Scientist: The target is an ECF subfamily RNA polymerase sigma-70 factor from Allokutzneria.

Target sequence: MTDDADFTASMTRYRPTVLAIARSITGNPDDAEDAVQAAYLRAWRKRAQLSAPEAIGCWLSTIVRRECYALLRAKKKWTEAPEEFRRPACDPAEVVTAGEALGRLRRAFSRLPRTDQLVWYLKVHKEFRHREIATIVHSSEGAVGARLHRMRIALREALT

Starting minibinder: SEIERKVREVVKSVKKAESEEEVDRLFREFKKEVYALGDPDAEEVILLTYALVIIIWERVLRRR

Here is the predicted structure of the unmutated complex.
């Protein structure tokens, strides 16, 4: 979904559905309208994360549920939410295009120190063991392992 | 592009994988296929896709 007009039309089409969800959670039509409005502003800001038009319903529903629970928490009406409402109905990471994910990873990878980039290259392309990498970069096997661990964390954060 | 298609395909396969060994095999086959395309971006795409594959597999394991 890359056309703003198409995205807006889809949001309009799904509004009755997500409003019904919001009414079910909040129990109050005014709160439901507030939650949907907040959710739709958030969805607009994050629209580049949606990769497939058919996933928009699941993606919007997840955002709406989160806004509903945030609203209930702010009003201190929150008791324990049902377990199914705490887990996303769909995994949001599954709706991000591979191209968008690679773009985020490329930017994060380019910000890593050049020695970390070399370690990653040796691991991926040359499939060297940590000890072999350590010899090449004049480090220890433990330090190479720690570098790879930290790089994995940094790259994971780029996809959140 | 053809490279982007191959990335999408390996991602889809990793989401259905049942073991780390299967993930390793899928990535190894992905590398062979991407190198065979002769695309100038092959090395970069392989580097970044490895990170993507690992992260996706971690999420698959967390859901079980």
């Amino acid at each position: 979904m890359t056309d703003d007009a198409d995205f807006t039309a889809s949001m309009t089409r799904y509004r009755p559905t997500v409003l019904a969800i919001a009414r079910s959670i909040t129990g109050n039509p005014d709160d439901a309208e507030d939650a949907v409005q907040a959710a739709y502003l958030r969805a607009w800001r994050k629209r580049a994360q949606l990769s497939a038009p058919e996933a928009i319903g699941c993606w919007l529903s997840t955002i709406v549920r989160r806004e509903c629970y945030a609203l209930l928490r702010a009003k201190k009406k929150w008791t324990e939410a049902p377990e199914e409402f705490r887990r996303p109905a769909c995994d949001p990471a599954e709706v991000v295009t591979a191209g968008e994910a690679l773009g985020r990873l490329r930017r994060a990878f380019s910000r890593l120190p050049r020695t970390d980039q070399l370690v990653w290259y040796l691991k991926v392309h040359k499939e060297f063991r940590h000890r072999e990498i350590a010899t090449i970069v004049h480090s220890s096997e433990g330090a190479v392992g720690a570098r790879l661990h930290r790089m994995r964390i940094a790259l994971r954060e780029a996809l959140t | 592009s053809e490279i982007e298609r191959k990335v999408r395909e390996v991602v889809k396969s990793v989401k259905k994988a049942e073991s780390e060994e299967e993930v390793d095999r899928l990535f190894r086959e992905f590398k062979k296929e991407v190198y065979a395309l002769g695309d100038p971006d092959a090395e970069e795409v392989i580097l970044l896709t490895y990170a993507l594959v690992i992260i996706i597999w971690e999420r698959v394991l967390r859901r079980r």

Colleague: Every structure and outcome here is a computed prediction, with no experimental measurement behind it.

Scientist: The first candidate carries R8A and K12R. Binder R8 only grazes target A98, and K12 has no stable contact. How do the swaps alter the interaction?

Colleague: The predicted interaction is enhanced, so this becomes the running best. The binder settles differently, but A8 still only grazes target A98 and R12 finds no lasting partner. These contacts don't explain the gain.

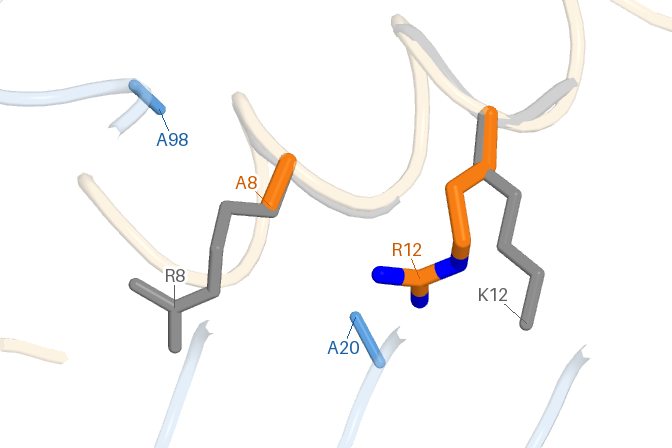
R8A and K12R near target A20 and A98, with old side chains gray, new ones orange and target residues blue. Dashes in these pictures mark polar contacts in a single prediction; the text follows the consensus of the predictions, so the two can differ.

Scientist: Next come F27T and L48W. Binder F27 rests on target V124, and L48 on target L105, R106 and F109. Does the binder attach better afterward?

Colleague: No, it is predicted to attach far less well, and both swaps are dropped. No reliable bound arrangement emerges. Tryptophan may be too bulky for the leucine's site, or threonine may undermine the second helix's packing.

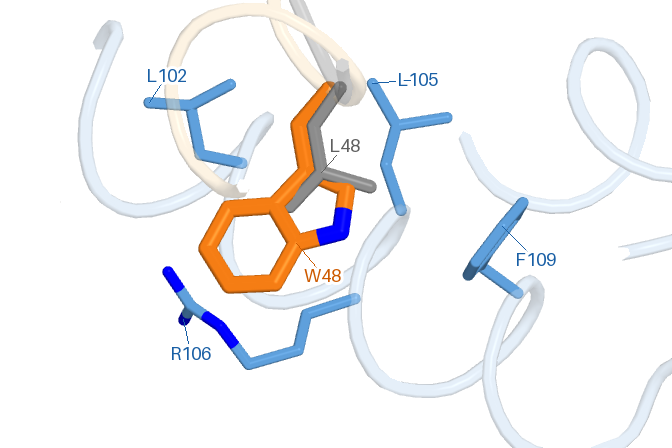
L48W laid onto the earlier pose, beside target L102, L105, R106 and F109.

Scientist: Binder V45 brushes target L102, and L52 sits against target A101. Is a candidate with V45S and L52F likely to gain or lose affinity?

Colleague: It is expected to lose affinity, so the running best stays. F52 reaches target A98, A101, L105 and L159, while S45 makes no regular contact. Putting polar serine in place of valine may cost more than the ring adds.

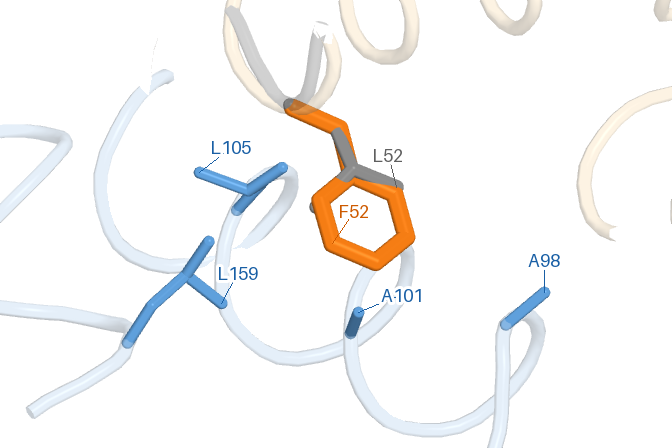
L52F with target A98, A101, L105 and L159.

Scientist: In the binder's third helix, L52 touches target A101 and I54 just reaches target R152. Do L52Y and I54E make it a weaker binder?

Colleague: No, a far stronger one in the prediction, and both carry forward. Y52 spreads over target A98, A101, L105 and L159, and E54 lies against target R152 and forms a salt bridge. Binder E4, R5 and R12 also pick up target G99, V95 and C90 respectively, while A51 leaves target L105. The ring plausibly covers a hydrophobic patch while the acid complements arginine, though their shares are unclear.

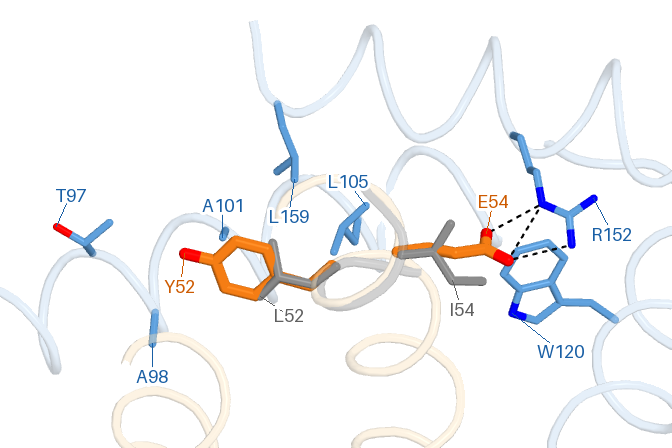
L52Y and I54E with target A98, A101, L105, R152 and L159.

Scientist: Take I3A and E54L. Binder I3 has no consistent target contact, and E54 has that bridge to target R152. Is this candidate worse at binding than the running best?

Colleague: Yes, it is computed to be worse and is set aside. L54 still leans on target R152 but cannot pair with its charge, a likely cause. A3 stays off the target, though it could affect the binder's fold.

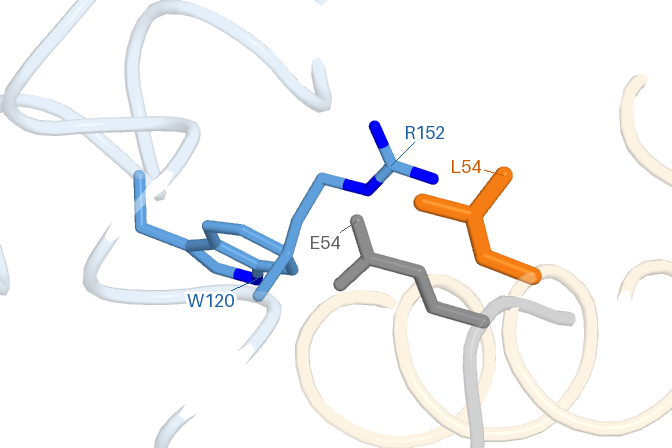
E54L beside target W120 and R152.

Scientist: Binder D39, in a loop, has no stable target partner, while Y50 lies on target W120 and V124. What do D39Y and Y50V do to the interaction?

Colleague: The modelled interaction is greatly diminished, so neither stays. Y39 finds no partner, and V50 keeps target V124 but loses W120. The binder moves, and its A8 and R12 lose packing against target E94, V95 and C90. Valine is probably too short to replace the ring, though the loop swap may contribute.

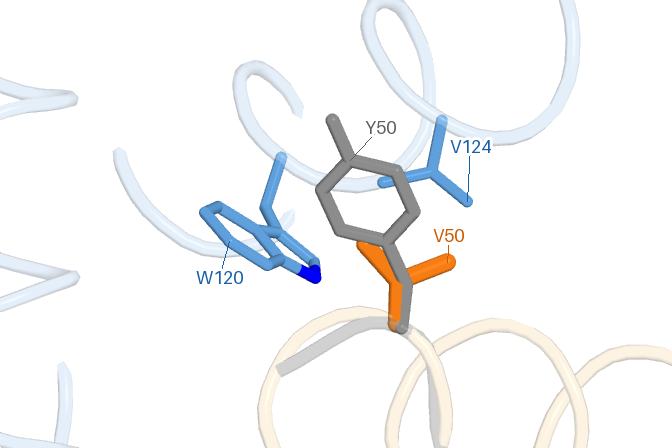
Y50V with target W120 and V124.

Scientist: Binder Y52 covers target A98, A101, L105 and L159, and E54 pairs with target R152. After Y52L and E54L, is attachment better than before?

Colleague: No, predicted attachment is poorer, and the running best holds. L52 reaches only target A101, and L54 touches target R152 without the bridge. The binder repositions, gaining some contacts and losing others. Reduced coverage and the missing charge pair are both plausible causes.

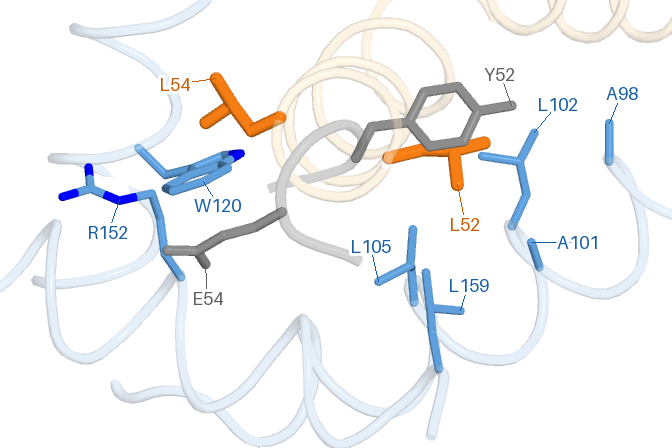
Y52L and E54L among target A98, A101, L105, R152 and L159.

Scientist: Binder V7 nestles against target A98 and L102, and D39 remains free of the target. Would V7I with D39N gain or lose affinity?

Colleague: The prediction is a loss, so both are discarded. I7 keeps the same partners and N39 has none, but the binder shifts, and its R5, A8 and R12 lose packing on target V95, E94 and C90. The larger isoleucine may nudge the first helix, or the loop may prefer aspartate.

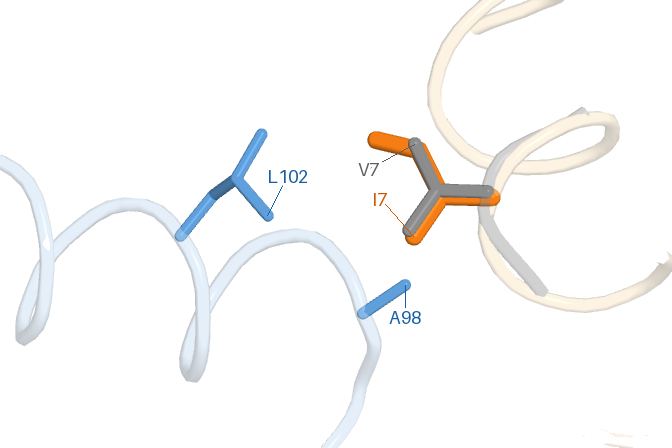
V7I against target A98 and L102.

Scientist: Binder I46 rests against target H125, and E54 bridges to target R152. Do I46V and E54L weaken binding?

Colleague: Yes, modelled binding is weaker, and neither is kept. V46 still meets target H125, and binder K31 gains a hydrogen bond to the backbone of target V124. L54 again touches target R152 without a bridge. That recurring setback, with different companion swaps, suggests the charge matters.

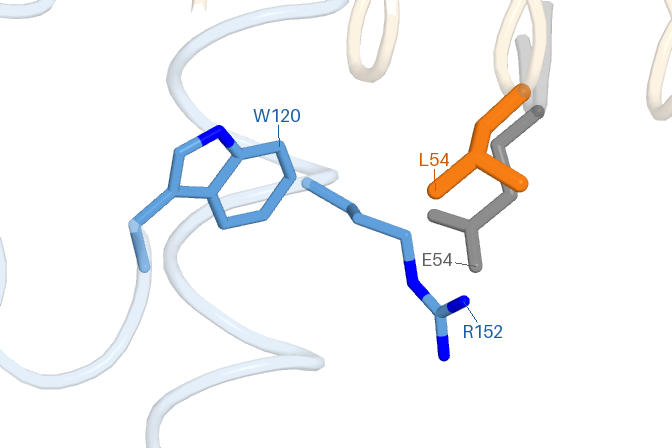
E54L with target W120 and R152.

Scientist: Now E44Y and L47W. Binder E44 packs and forms a salt bridge with target R106. L47 sits among target F109, W120, Y121 and V124, its backbone hydrogen bonding to W120. Is this candidate worse than the running best?

Colleague: Yes, it is predicted to bind far worse and goes no further. Its placement is too uncertain to read contacts from. Tryptophan may crowd the aromatic pocket, and tyrosine lacks the charge to pair with target R106.

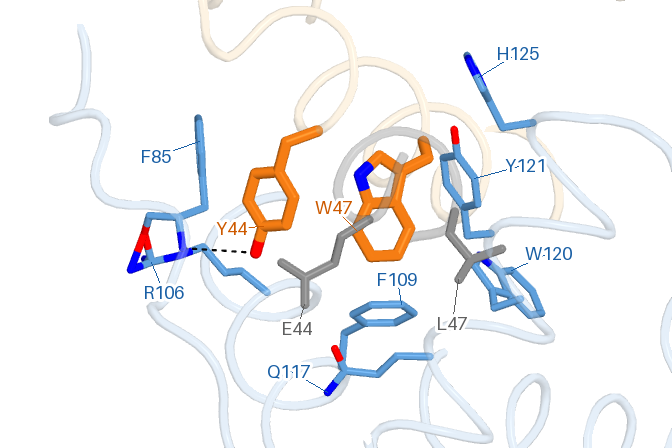
L47W and E44Y near target R106, F109, W120, Y121 and H125.

Scientist: Binder R5 touches target V95, R12 touches target C90 and bridges to E94, and L47 fills that pocket. How do R5Q, R12E and L47I change the interaction?

Colleague: They leave its predicted strength about unaltered, so the running best stays. I47 retains the pocket contacts and adds target H125. The pose changes, with Q5 skimming target P16, L19 and A20, and E12 meeting target A20 and I21. Binder E9 and R63 form bridges to target R23 and E94, perhaps offsetting packing lost by binder A8 and Y52.

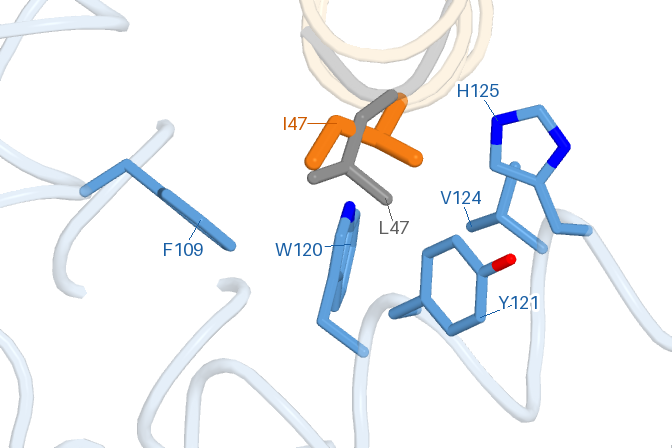
L47I among target F109, W120, Y121, V124 and H125.

Scientist: Binder I3 has no regular partner, R12 engages target C90 and E94, and E58 bridges to target R156. Does the binder attach better with I3V, R12W and E58G?

Colleague: No, it is expected to attach much less well, and all are dropped. W12 only brushes target E94, while V3 and G58 make no lasting contact. Losing the salt bridges probably hurts, and glycine may also loosen the helix.

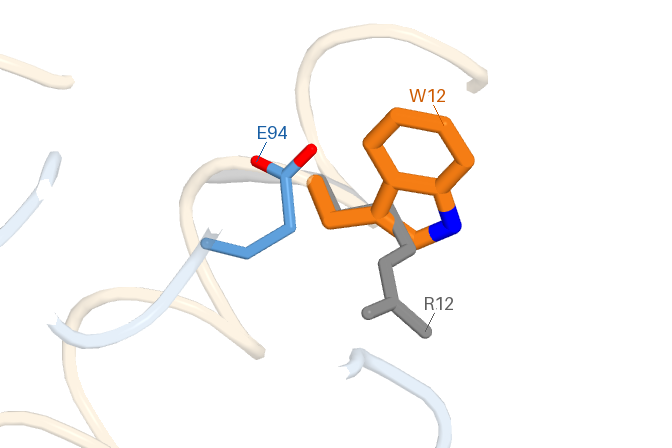
R12W beside target E94.

Scientist: Consider D41E, Y52L and E54L. Binder D41 has no stable contact, Y52 covers the patch around target A101, and E54 pairs with target R152. Is affinity likely to rise or fall?

Colleague: Predicted affinity falls, leaving the running best in place. E41 finds no partner, L52 keeps only target A101, and L54 loses the bridge. The binder also shifts and trades contacts elsewhere. This echoes the earlier Y52L and E54L candidate, suggesting D41E changes little.

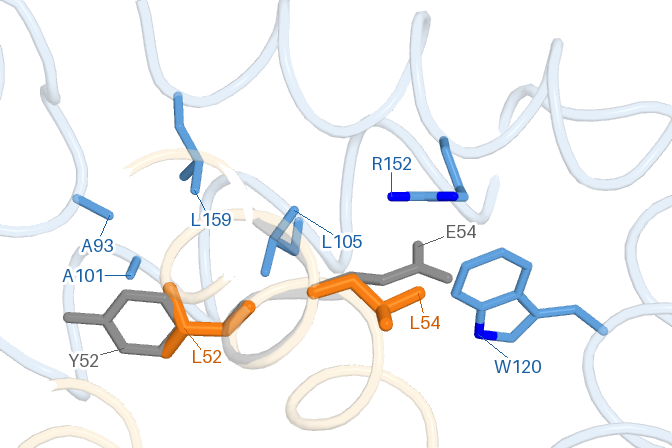
Y52L and E54L with target A101, L105, R152 and L159.

Scientist: Binder R5 lies against target V95, and L47 occupies the pocket beside target W120. Do R5E and L47W make the binder weaker?

Colleague: Yes, much weaker as modelled, so neither carries forward. E5 loses target V95. W47 keeps the pocket contacts, but the binder moves, and its A8 and R12 lose packing on target E94, V95 and C90. Both L47W candidates fare badly, so the large ring may be hard to accommodate, though the charge reversal could also matter here.

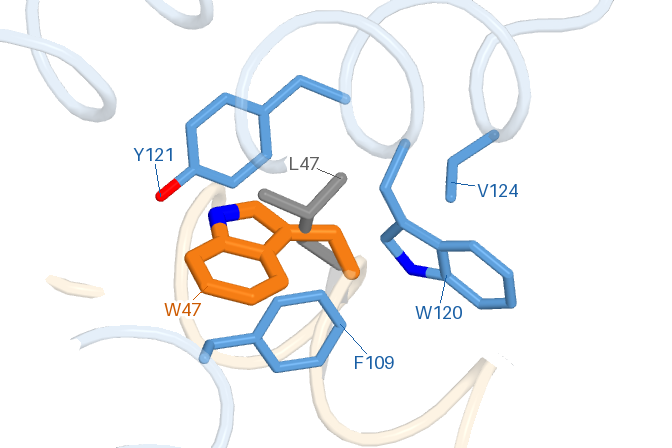
L47W with target F109, W120, Y121 and V124.

Scientist: Binder E4 touches target G99, K15 has no consistent contact, and E43 grazes target Y121 and H125. Is a candidate with E4V, K15R and E43N worse at binding?

Colleague: No, it is predicted to be better and becomes the running best. In an adjusted pose, V4 rests on target V95 and A98, while N43 lies against target H125 and hydrogen bonds to it through its own backbone. R15 has no steady partner. Valine plausibly suits that nonpolar surface, but no single swap can take the credit.

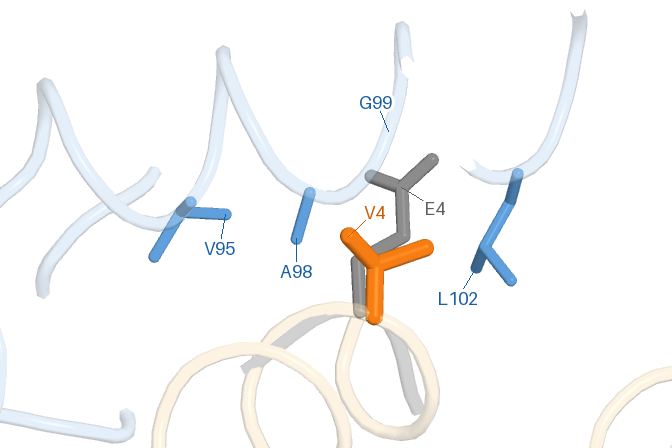
E4V near target V95, A98, G99 and L102.

Scientist: Binder S13 hydrogen bonds to target R87, N43 holds target H125, and I56 has no lasting contact. How do S13A, N43K and I56T alter the interaction?

Colleague: The computed interaction is about as before, and the swaps aren't adopted. A13 loses the bond to target R87, and T56 stays unengaged. K43 keeps the packing and hydrogen bond with target H125, probably because a backbone bond needs no particular side chain.

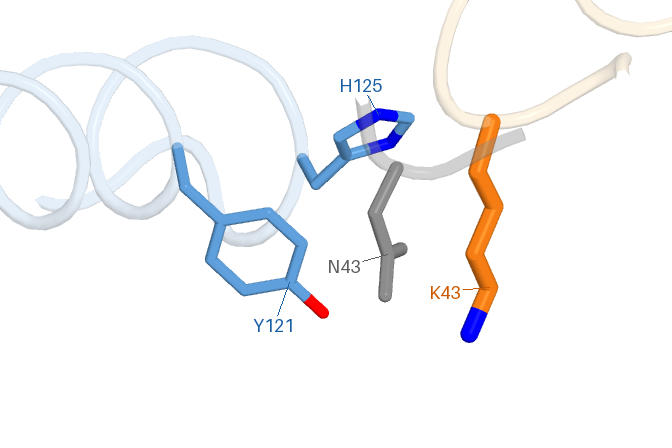
N43K beside target Y121 and H125.

Scientist: Which design is best overall?

Colleague: The one carrying E4V, R8A, K12R, K15R, E43N, L52Y and I54E. It is predicted to bind far better than the start, with a confidently modelled interface.

Its sequence: SEIVRKVAEVVRSVRKAESEEEVDRLFREFKKEVYALGDPDANEVILLTYAYVEIIWERVLRRR

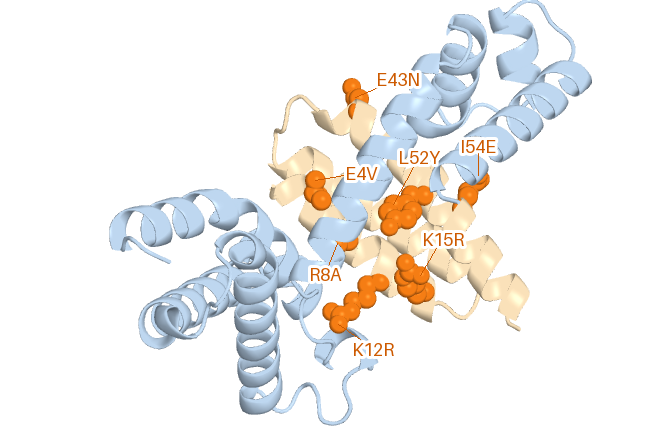
The whole final complex, with the target pale blue, the binder pale orange and side chains that differ from the start as orange spheres.

Scientist: What does this target want from a binder?

Colleague: The swaps come in groups, so each position's role is an inference. The predictions favor a third helix with a hydrophobic face: a medium aliphatic residue at 47 among target F109, W120, Y121 and V124, leucine at 48 against target L105 and F109, and tyrosine at 50 against target W120. Tyrosine at 52 covers the patch around target A101, although the phenylalanine candidate shows that such coverage guarantees no gain.

Around that face, they favor acids at binder 44, 54 and 58, opposite target R106, R152 and R156. On the first helix, small nonpolar residues at 4, 7 and 8 suit the surface around target V95 and A98, and arginine at 12 pairs with target E94. Binder 43 appears to accept asparagine or lysine beside target H125.

They disfavor candidates that put tryptophan at binder 47 or 48, shrink the ring at 50 to valine, or remove the acids facing the target's arginines.